# Fitting a helical minibinder to a SpoIIAA-like protein

The surface this binder covers is made of several loops and the start of a helix, where exposed hydrophobic side chains lie among charged ones. It belongs to a SpoIIAA-like protein from Hymenobacter. Nothing here is measured: all structures and outcomes are computed.

Target sequence: MNTVVYDSPGFTLIQDSCQEWLLLEWRGLHDATTIEQCCGIVLENVRRTRYTKILDDASEILDGWRETIDWIEKNFFRRLAAEGVQYVALVNAMDWPARQCMGTLLRHIEQPRVDMFDFDEVAQARTWLQAASTVPAR

Starting binder, 93 residues: LERLIELLEEAARREAELAGRFSPAERAFFERVFRMERNQEERVRREAASLSPEERREYEETIRMVLRKYGREAARISPVLARIFEEVLRKLQ

Modelled complex:
Amino acid sequence: MNTVVYDSPGFTLIQDSCQEWLLLEWRGLHDATTIEQCCGIVLENVRRTRYTKILDDASEILDGWRETIDWIEKNFFRRLAAEGVQYVALVNAMDWPARQCMGTLLRHIEQPRVDMFDFDEVAQARTWLQAASTVPAR
Amino acid sequence: LERLIELLEEAARREAELAGRFSPAERAFFERVFRMERNQEERVRREAASLSPEERREYEETIRMVLRKYGREAARISPVLARIFEEVLRKLQ
């Protein structure tokens, strides 16, 4: 059962209560302000749901956030881990410049466990996330 | 030349002449694709002088992968859209 928790032209957050994960859908251009706003919304919903898994679909994101990568690692991914997120399936961008940013970001992330899938591998990303061990939130 | 937007525009014009007017769903899909691809090409053009030959090959392969994805999505909407993406992909090979 999918509940749209937040929806905008550039970002949608969906709660999947059957899988017990959050689905993030990024689209279009972003900058530090929009990244910080959207990441804050995700963190609030991780706290609310206590979900340990995230499907982070960045397939339609464009460039514009290269200078924000350090912030994202420190203030989003590290905080996700601190709030109990154990697994993130990250779906890579179609946009070639954005793919360079994604590669750099992935190299910076130490926590939580993140695995990257290409934009045409969403089914594999879902399967990996479903199979990830440990008890998802109750 | 590797001008994806121009190839898409040419294929779309040909199909519109042959198949008639695009449906609202077809038009909305095409406008989304054009908007994304135009922005991508403009950004890559600004960086083009700094791309190595390997980076250029990687970019071109990414474009082919994207076109295959768009083609699969387009086929769920209409065969006209699917033909456009198949034609453009063929021209880029």

The binder's second helix lies along target Glu60, Leu62, Asp63 and Met94 through Pro97, while its third meets target Met94, Trp96, Arg99 and Phe119. Each round makes substitutions in the reference, the best binder so far, and compares the result with it.

## Along the two contact helices

Round 1. Is the T62W+K69F version a better binder than the reference? Prediction: no, it is a poorer one. Binder Thr62 rests on target Arg99. Tryptophan also reaches target Met94, Trp96 and Phe119 and hydrogen-bonds to the Met94 backbone, while binder Phe69 adds target Asp120 to its neighbours. However, binder Val66 leaves target Met94 and binder Gln40 leaves target Asp95. The added bulk may crowd the interface, though neither substitution can be singled out.

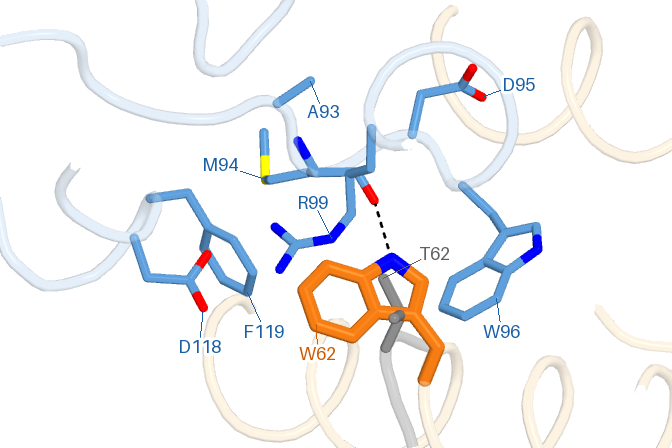
T62W near target Met94, Trp96, Arg99 and Phe119, with the old side chain gray, the new one orange and target residues blue. Only one of the repeated predictions is pictured each time, with dashes for its possible hydrogen bonds; the text goes by what most predictions agree on, which may be fewer bonds.

Round 2. How is binding affected by R43K? Prediction: it isn't, really. Like arginine, lysine at binder position 43 lies against target Asp63 and Pro97. It forms a salt bridge with Asp63, while binder Gln40 loses touch with target Asp95. Either long, positive side chain seems to suit this acidic spot, and Arg43 stays.

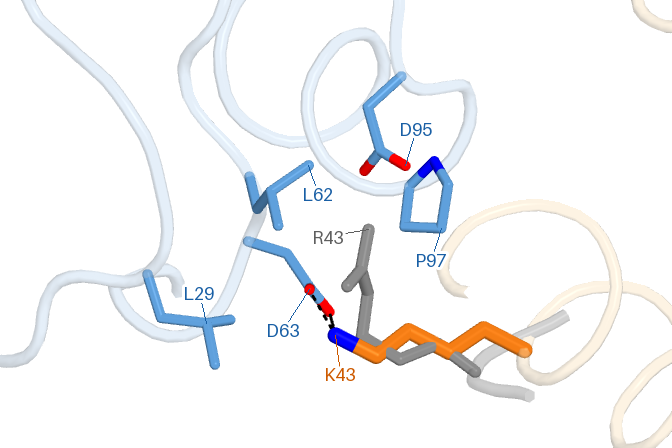
R43K beside target Asp63, Asp95 and Pro97.

Round 3. What is the verdict on E58P? Prediction: detrimental. Binder position 58 only grazes target Trp96, before and after, but binder Gln40 loses its hydrogen bond to the Trp96 backbone. Proline lacks the amide hydrogen a helix needs, so it may distort the third helix and disturb the fit farther away.

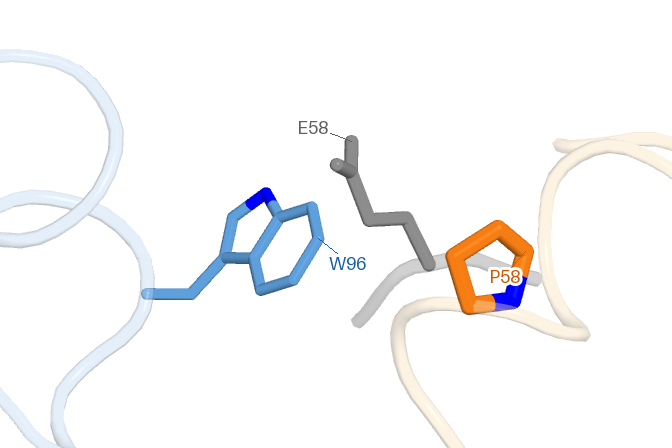
E58P near target Trp96.

Round 4. Does R14L+K69R leave affinity intact? Prediction: no, it drops. Binder position 14, in the first helix, has no lasting contact with the target either way. Binder Lys69 touches target Met94 and Phe119, whereas arginine keeps only Phe119, and the hydrogen bond from binder Gln40 to target Trp96 disappears. These losses may matter, but the substitutions are not tested separately.

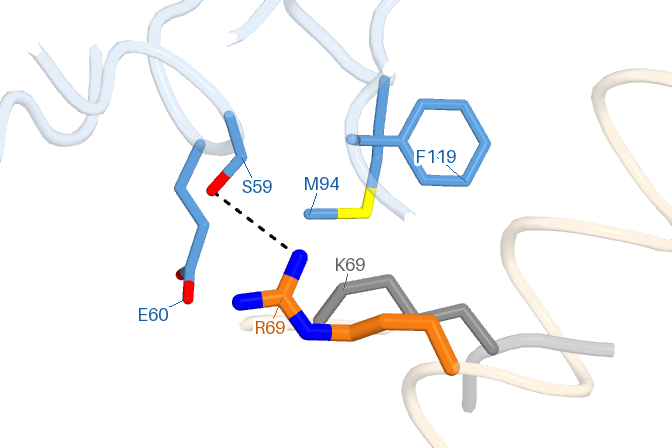
K69R near target Met94 and Phe119.

## Around target Phe119 and Trp96

Round 5. Does M65R+K69E make a better binder than the reference? Prediction: yes, it does. Binder Met65 simply leans on target Phe119. Arginine keeps that contact and forms salt bridges with the flanking Asp118 and Asp120, despite the like charge of target Arg99 nearby. Binder Glu69 holds Phe119 but gives up target Met94. The new charge pairing is a plausible source of the gain, and both substitutions enter the reference.

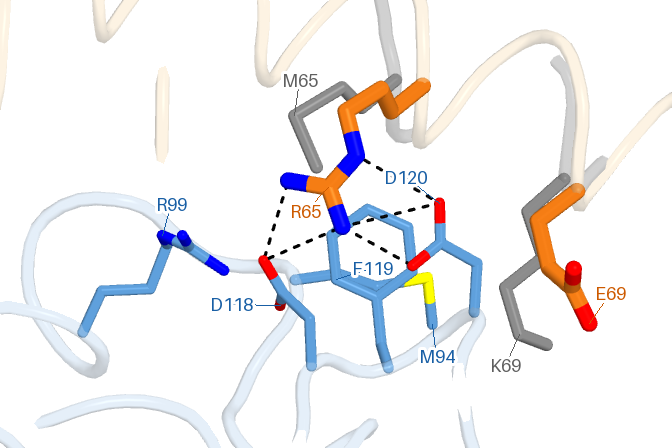
M65R+K69E near target Met94, Arg99, Asp118, Phe119 and Asp120.

Round 6. What does Y59R do to binding? Prediction: it weakens it. Binder Tyr59 lies against target Trp96, and so does the arginine that replaces it. The contacts leave the decline unexplained, and Tyr59 is retained.

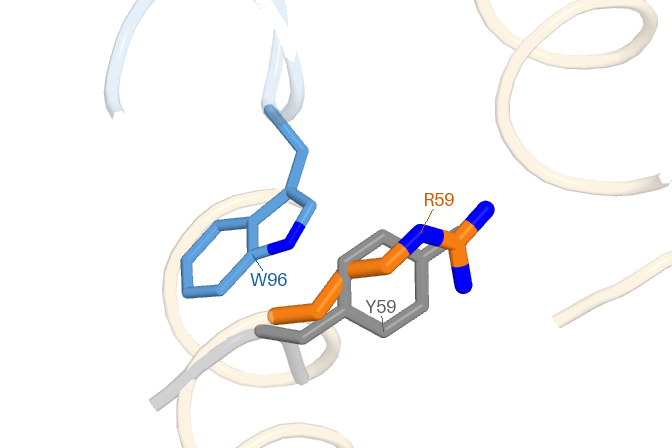
Y59R beside target Trp96.

Round 7. And the verdict on Q40F+R65D? Prediction: strongly detrimental, with no reliable placement of the binder on the target. In the reference, binder Gln40 hydrogen-bonds with target Asp95 and Trp96, and phenylalanine has no polar group to offer there. Aspartate at binder position 65 would bring negative charge toward target Asp118 and Asp120. This round alone cannot divide the blame.

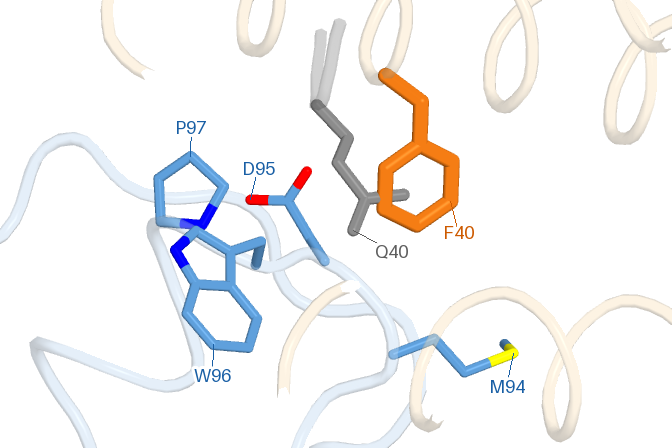
Q40F near target Met94, Asp95, Trp96 and Pro97, with the variant laid onto the earlier design's pose.

Round 8. Is affinity preserved when E58P is made in the current reference? Prediction: no, it falls sharply. Binder Glu58 now rests against target Trp96, and the proline variant has no dependable bound arrangement. As in round 3, a disrupted helix is a reasonable inference.

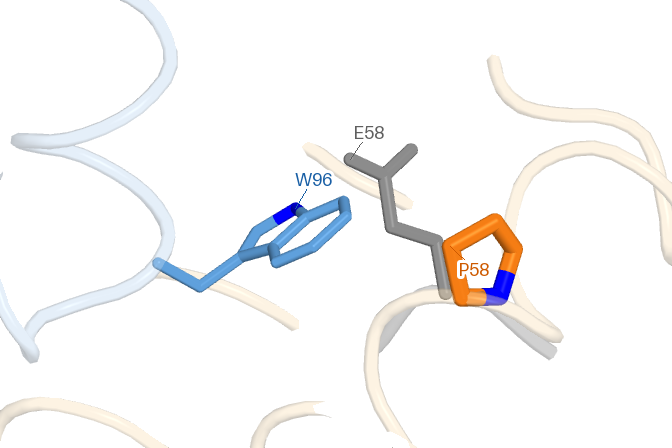
E58P near target Trp96, with the variant laid onto the earlier design's pose.

## Around target Met94

Round 9. Is the M36E version better than the reference? Prediction: no, it is a far poorer binder. Binder Met36 nestles among target Glu60, Leu62 and Met94, whereas glutamate makes no stable contact. Binder Arg32 loses its salt bridge to target Glu60, and binder Asn39 lets go of target Leu62 and Asp95. A new salt bridge from binder Arg43 to Asp95 does not compensate. A carboxylate probably suits neither the greasy neighbours nor the acidic one.

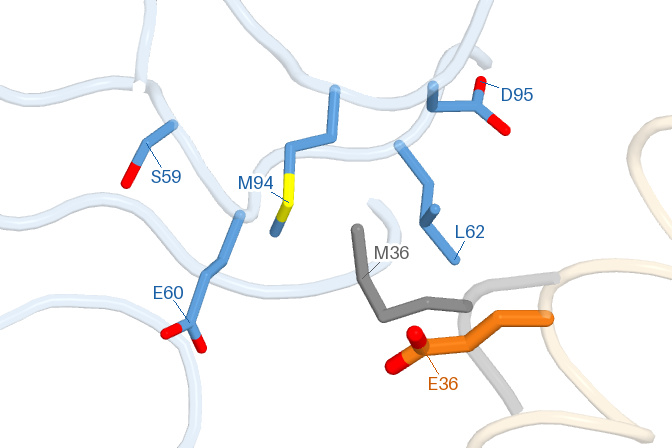
M36E near target Glu60, Leu62 and Met94.

Round 10. How does binding respond to V66I? Prediction: hardly at all. Both side chains at binder position 66 touch target Met94 and Phe119, and binder Thr62 picks up a contact with Phe119. This hydrophobic site apparently has room for an extra carbon without rewarding it, so Val66 stays.

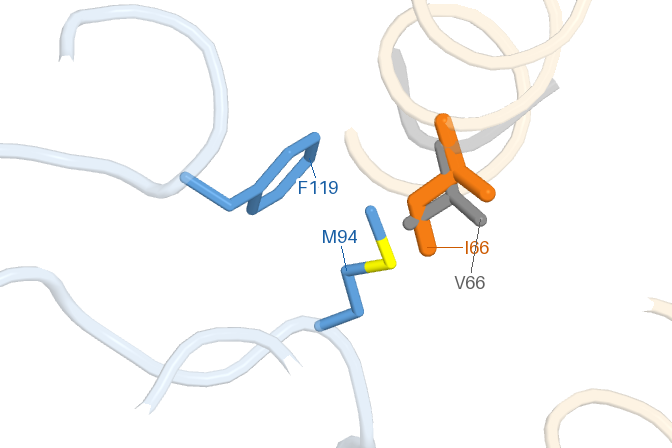
V66I beside target Met94 and Phe119.

Round 11. Verdict on E55V+E69F? Prediction: neutral. Binder Val55 sits against target Trp96, which glutamate only brushes. Binder Phe69 extends from target Phe119 to Met94 and Asp120, but binder Val44 loses Trp96. More hydrophobic contact brings no net benefit here, and neither substitution is kept.

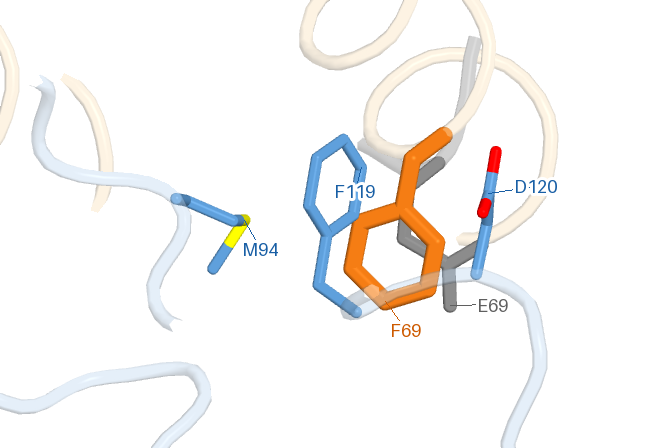
E69F near target Met94, Phe119 and Asp120.

Round 12. Does Q40F alone leave affinity unchanged? Prediction: no, affinity increases. Binder position 40 trades its hydrogen bonds with target Asp95 and Trp96 for a ring against target Met94. Binder Arg43 gains a salt bridge with Asp95, and binder Arg32 meets target Arg27 despite their like charges, while some contacts with target Trp96, Arg99 and Asp118 lapse. Covering the methionine may be worth more than the lost bonds. Phe40 joins the reference, and its success points to R65D as the cause of the collapse in round 7.

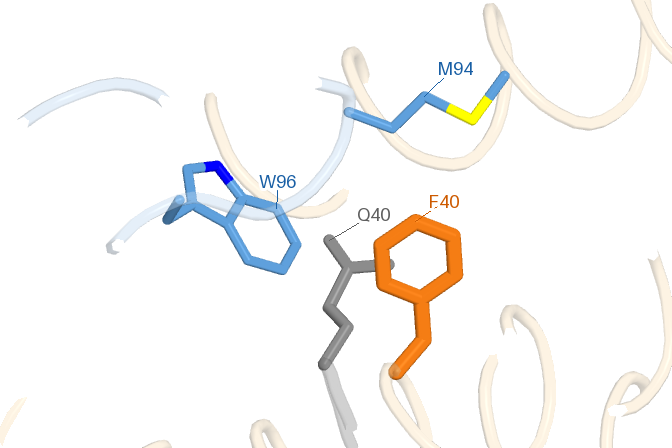
Q40F near target Met94 and Trp96, with the old binder laid onto the new pose.

## Target Arg99 and the loop from Asp118 to Asp120

Round 13. Does R65W give a better binder than the reference? Prediction: no, a much poorer one, with no trustworthy docked position. Binder Arg65 pairs with target Asp118 and Asp120 while touching Phe119. Tryptophan might cover the phenylalanine, but it is bulky and has no charge for the aspartates, which probably explains the loss.

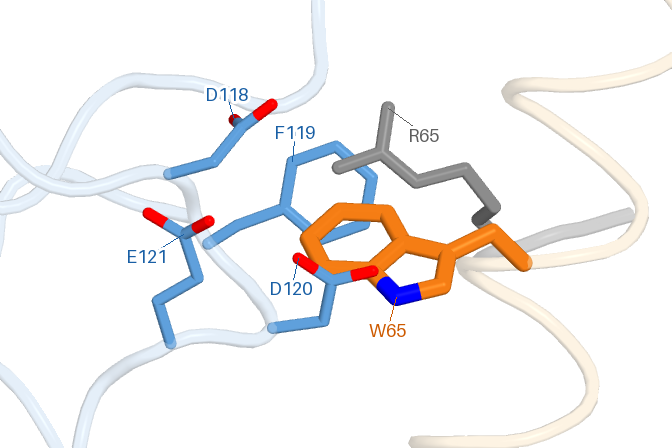
R65W near target Asp118, Phe119 and Asp120, with the variant laid onto the earlier design's pose.

Round 14. How is binding affected by Y59D+R65N? Prediction: very negatively, and the binder finds no convincing place on the target. Aspartate removes the ring that binder Tyr59 sets against target Trp96. Asparagine, short and neutral, cannot replace the salt bridges of binder Arg65. Either change could be responsible.

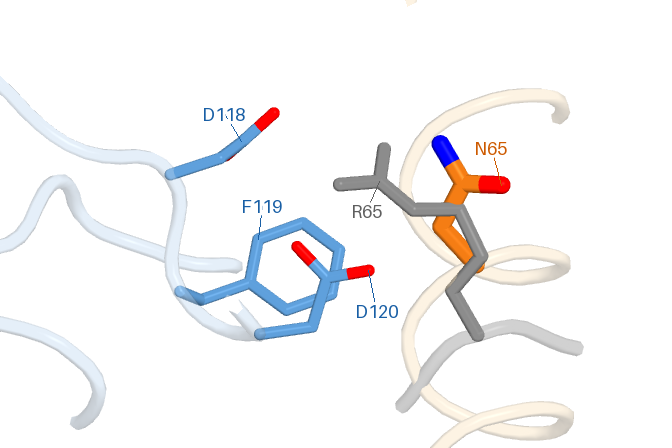
R65N near target Asp118, Phe119 and Asp120.

Round 15. What is the verdict on T62I? Prediction: beneficial. In this reference, binder Thr62 touches only target Phe119, and isoleucine reaches target Arg99 as well. Replacing a hydroxyl with hydrocarbon probably fills the space better, without the bulk of the tryptophan in round 1. Ile62 is carried forward.

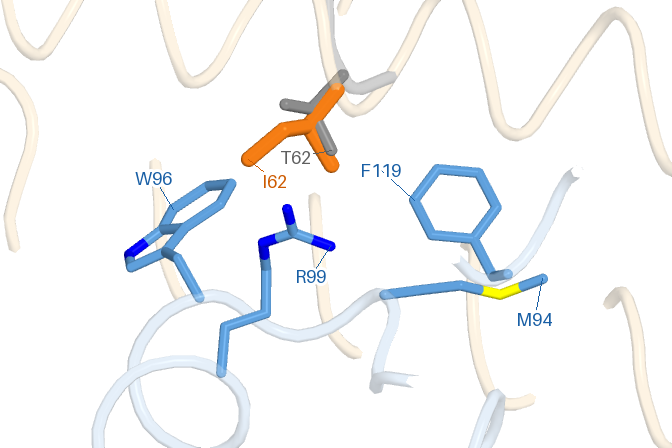
T62I near target Arg99 and Phe119.

Round 16. Does R43I+R65K leave affinity intact? Prediction: no, it drops steeply. Binder Lys65 preserves the salt bridges to target Asp118 and Asp120 and the contact with Phe119. Binder Ile43 keeps only target Pro97, losing Trp96 and the salt bridges to Asp63 and Asp95. Suspicion falls on position 43, although neither substitution is tested alone.

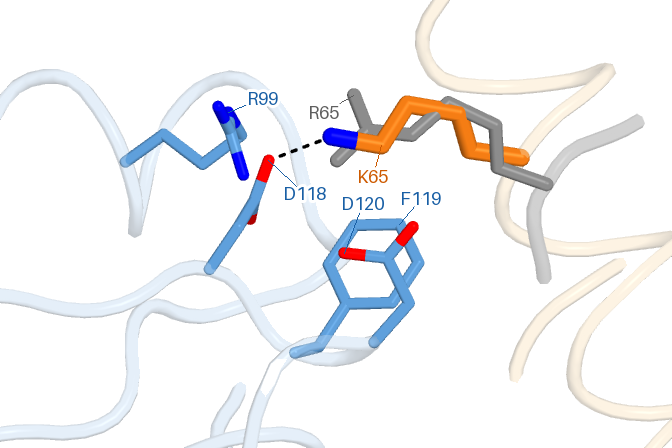
R65K near target Arg99, Asp118, Phe119 and Asp120.

## The side toward target Arg27 and Glu60

Round 17. Is the A28F+Y59R+E69K version a better binder than the reference? Prediction: yes, it is. Binder Ala28 has no lasting target contact, but phenylalanine reaches target Arg27, whose flat charged group can pair well with a ring. Binder Lys69 touches target Met94, Phe119 and Asp120, whereas glutamate meets only the like-charged Asp120. Binder position 59 stays on target Trp96. All three are kept, but since Y59R alone is unfavorable in round 6, it may be a passenger here.

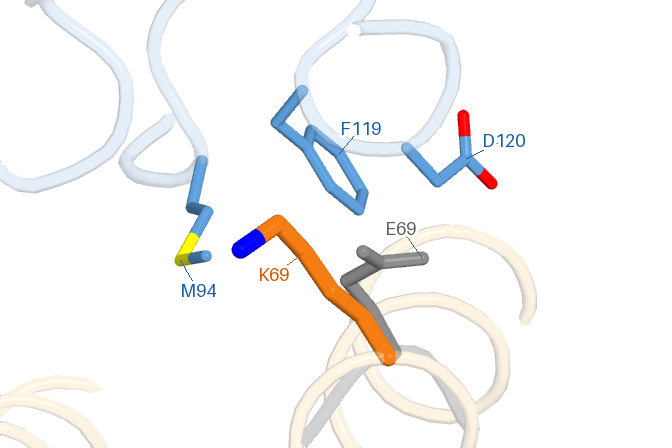
E69K near target Met94, Phe119 and Asp120.

Round 18. What does F28H+M36V do to binding? Prediction: it weakens it. Binder His28 no longer holds target Arg27. Binder Val36 keeps target Glu60 and Met94 but not Leu62, and binder Ile63 loses target Trp96. Both replacements are smaller and may leave gaps, though their effects cannot be separated. Neither is kept.

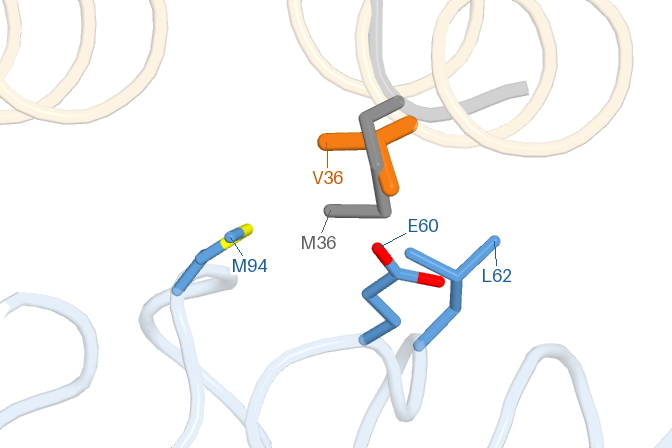
M36V near target Glu60, Leu62 and Met94.

## What this surface asks of a binder

The best design overall comes from round 17 and is predicted to bind far better than the start, with a confidently modelled interface. It carries A28F+Q40F+Y59R+T62I+M65R, and position 69 is back to lysine.

Final binder: LERLIELLEEAARREAELAGRFSPAERFFFERVFRMERNFEERVRREAASLSPEERREREEIIRRVLRKYGREAARISPVLARIFEEVLRKLQ

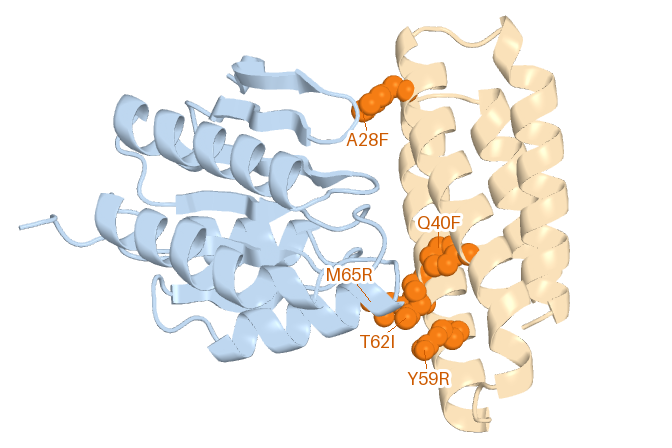
The final complex, with the target pale blue, the binder pale orange and side chains that differ from the start as orange spheres.

The predictions favor hydrophobic cover for target Leu62, Met94, Trp96 and Phe119. On the binder, that means a long methionine at 36, phenylalanine at 40, isoleucine at 62, and valine or isoleucine at 66. Binder Phe28 against target Arg27 and Lys69 beside target Phe119 belong to the favored design, but neither is shown to help by itself.

Around this core, the predictions favor long, positive side chains facing the target's acids. Binder Arg65 serves target Asp118 and Asp120, and binder Arg43 serves target Asp63 and Asp95, with lysine on par at 43 in the starting design. Binder Arg32 pairs with target Glu60.

They disfavor an acid at binder position 36 or 65, tryptophan in place of Arg65, and proline at 58 in the third helix. Extra contacts alone do not ensure a predicted gain, so look for side chains whose size and charge match their neighbours on the target.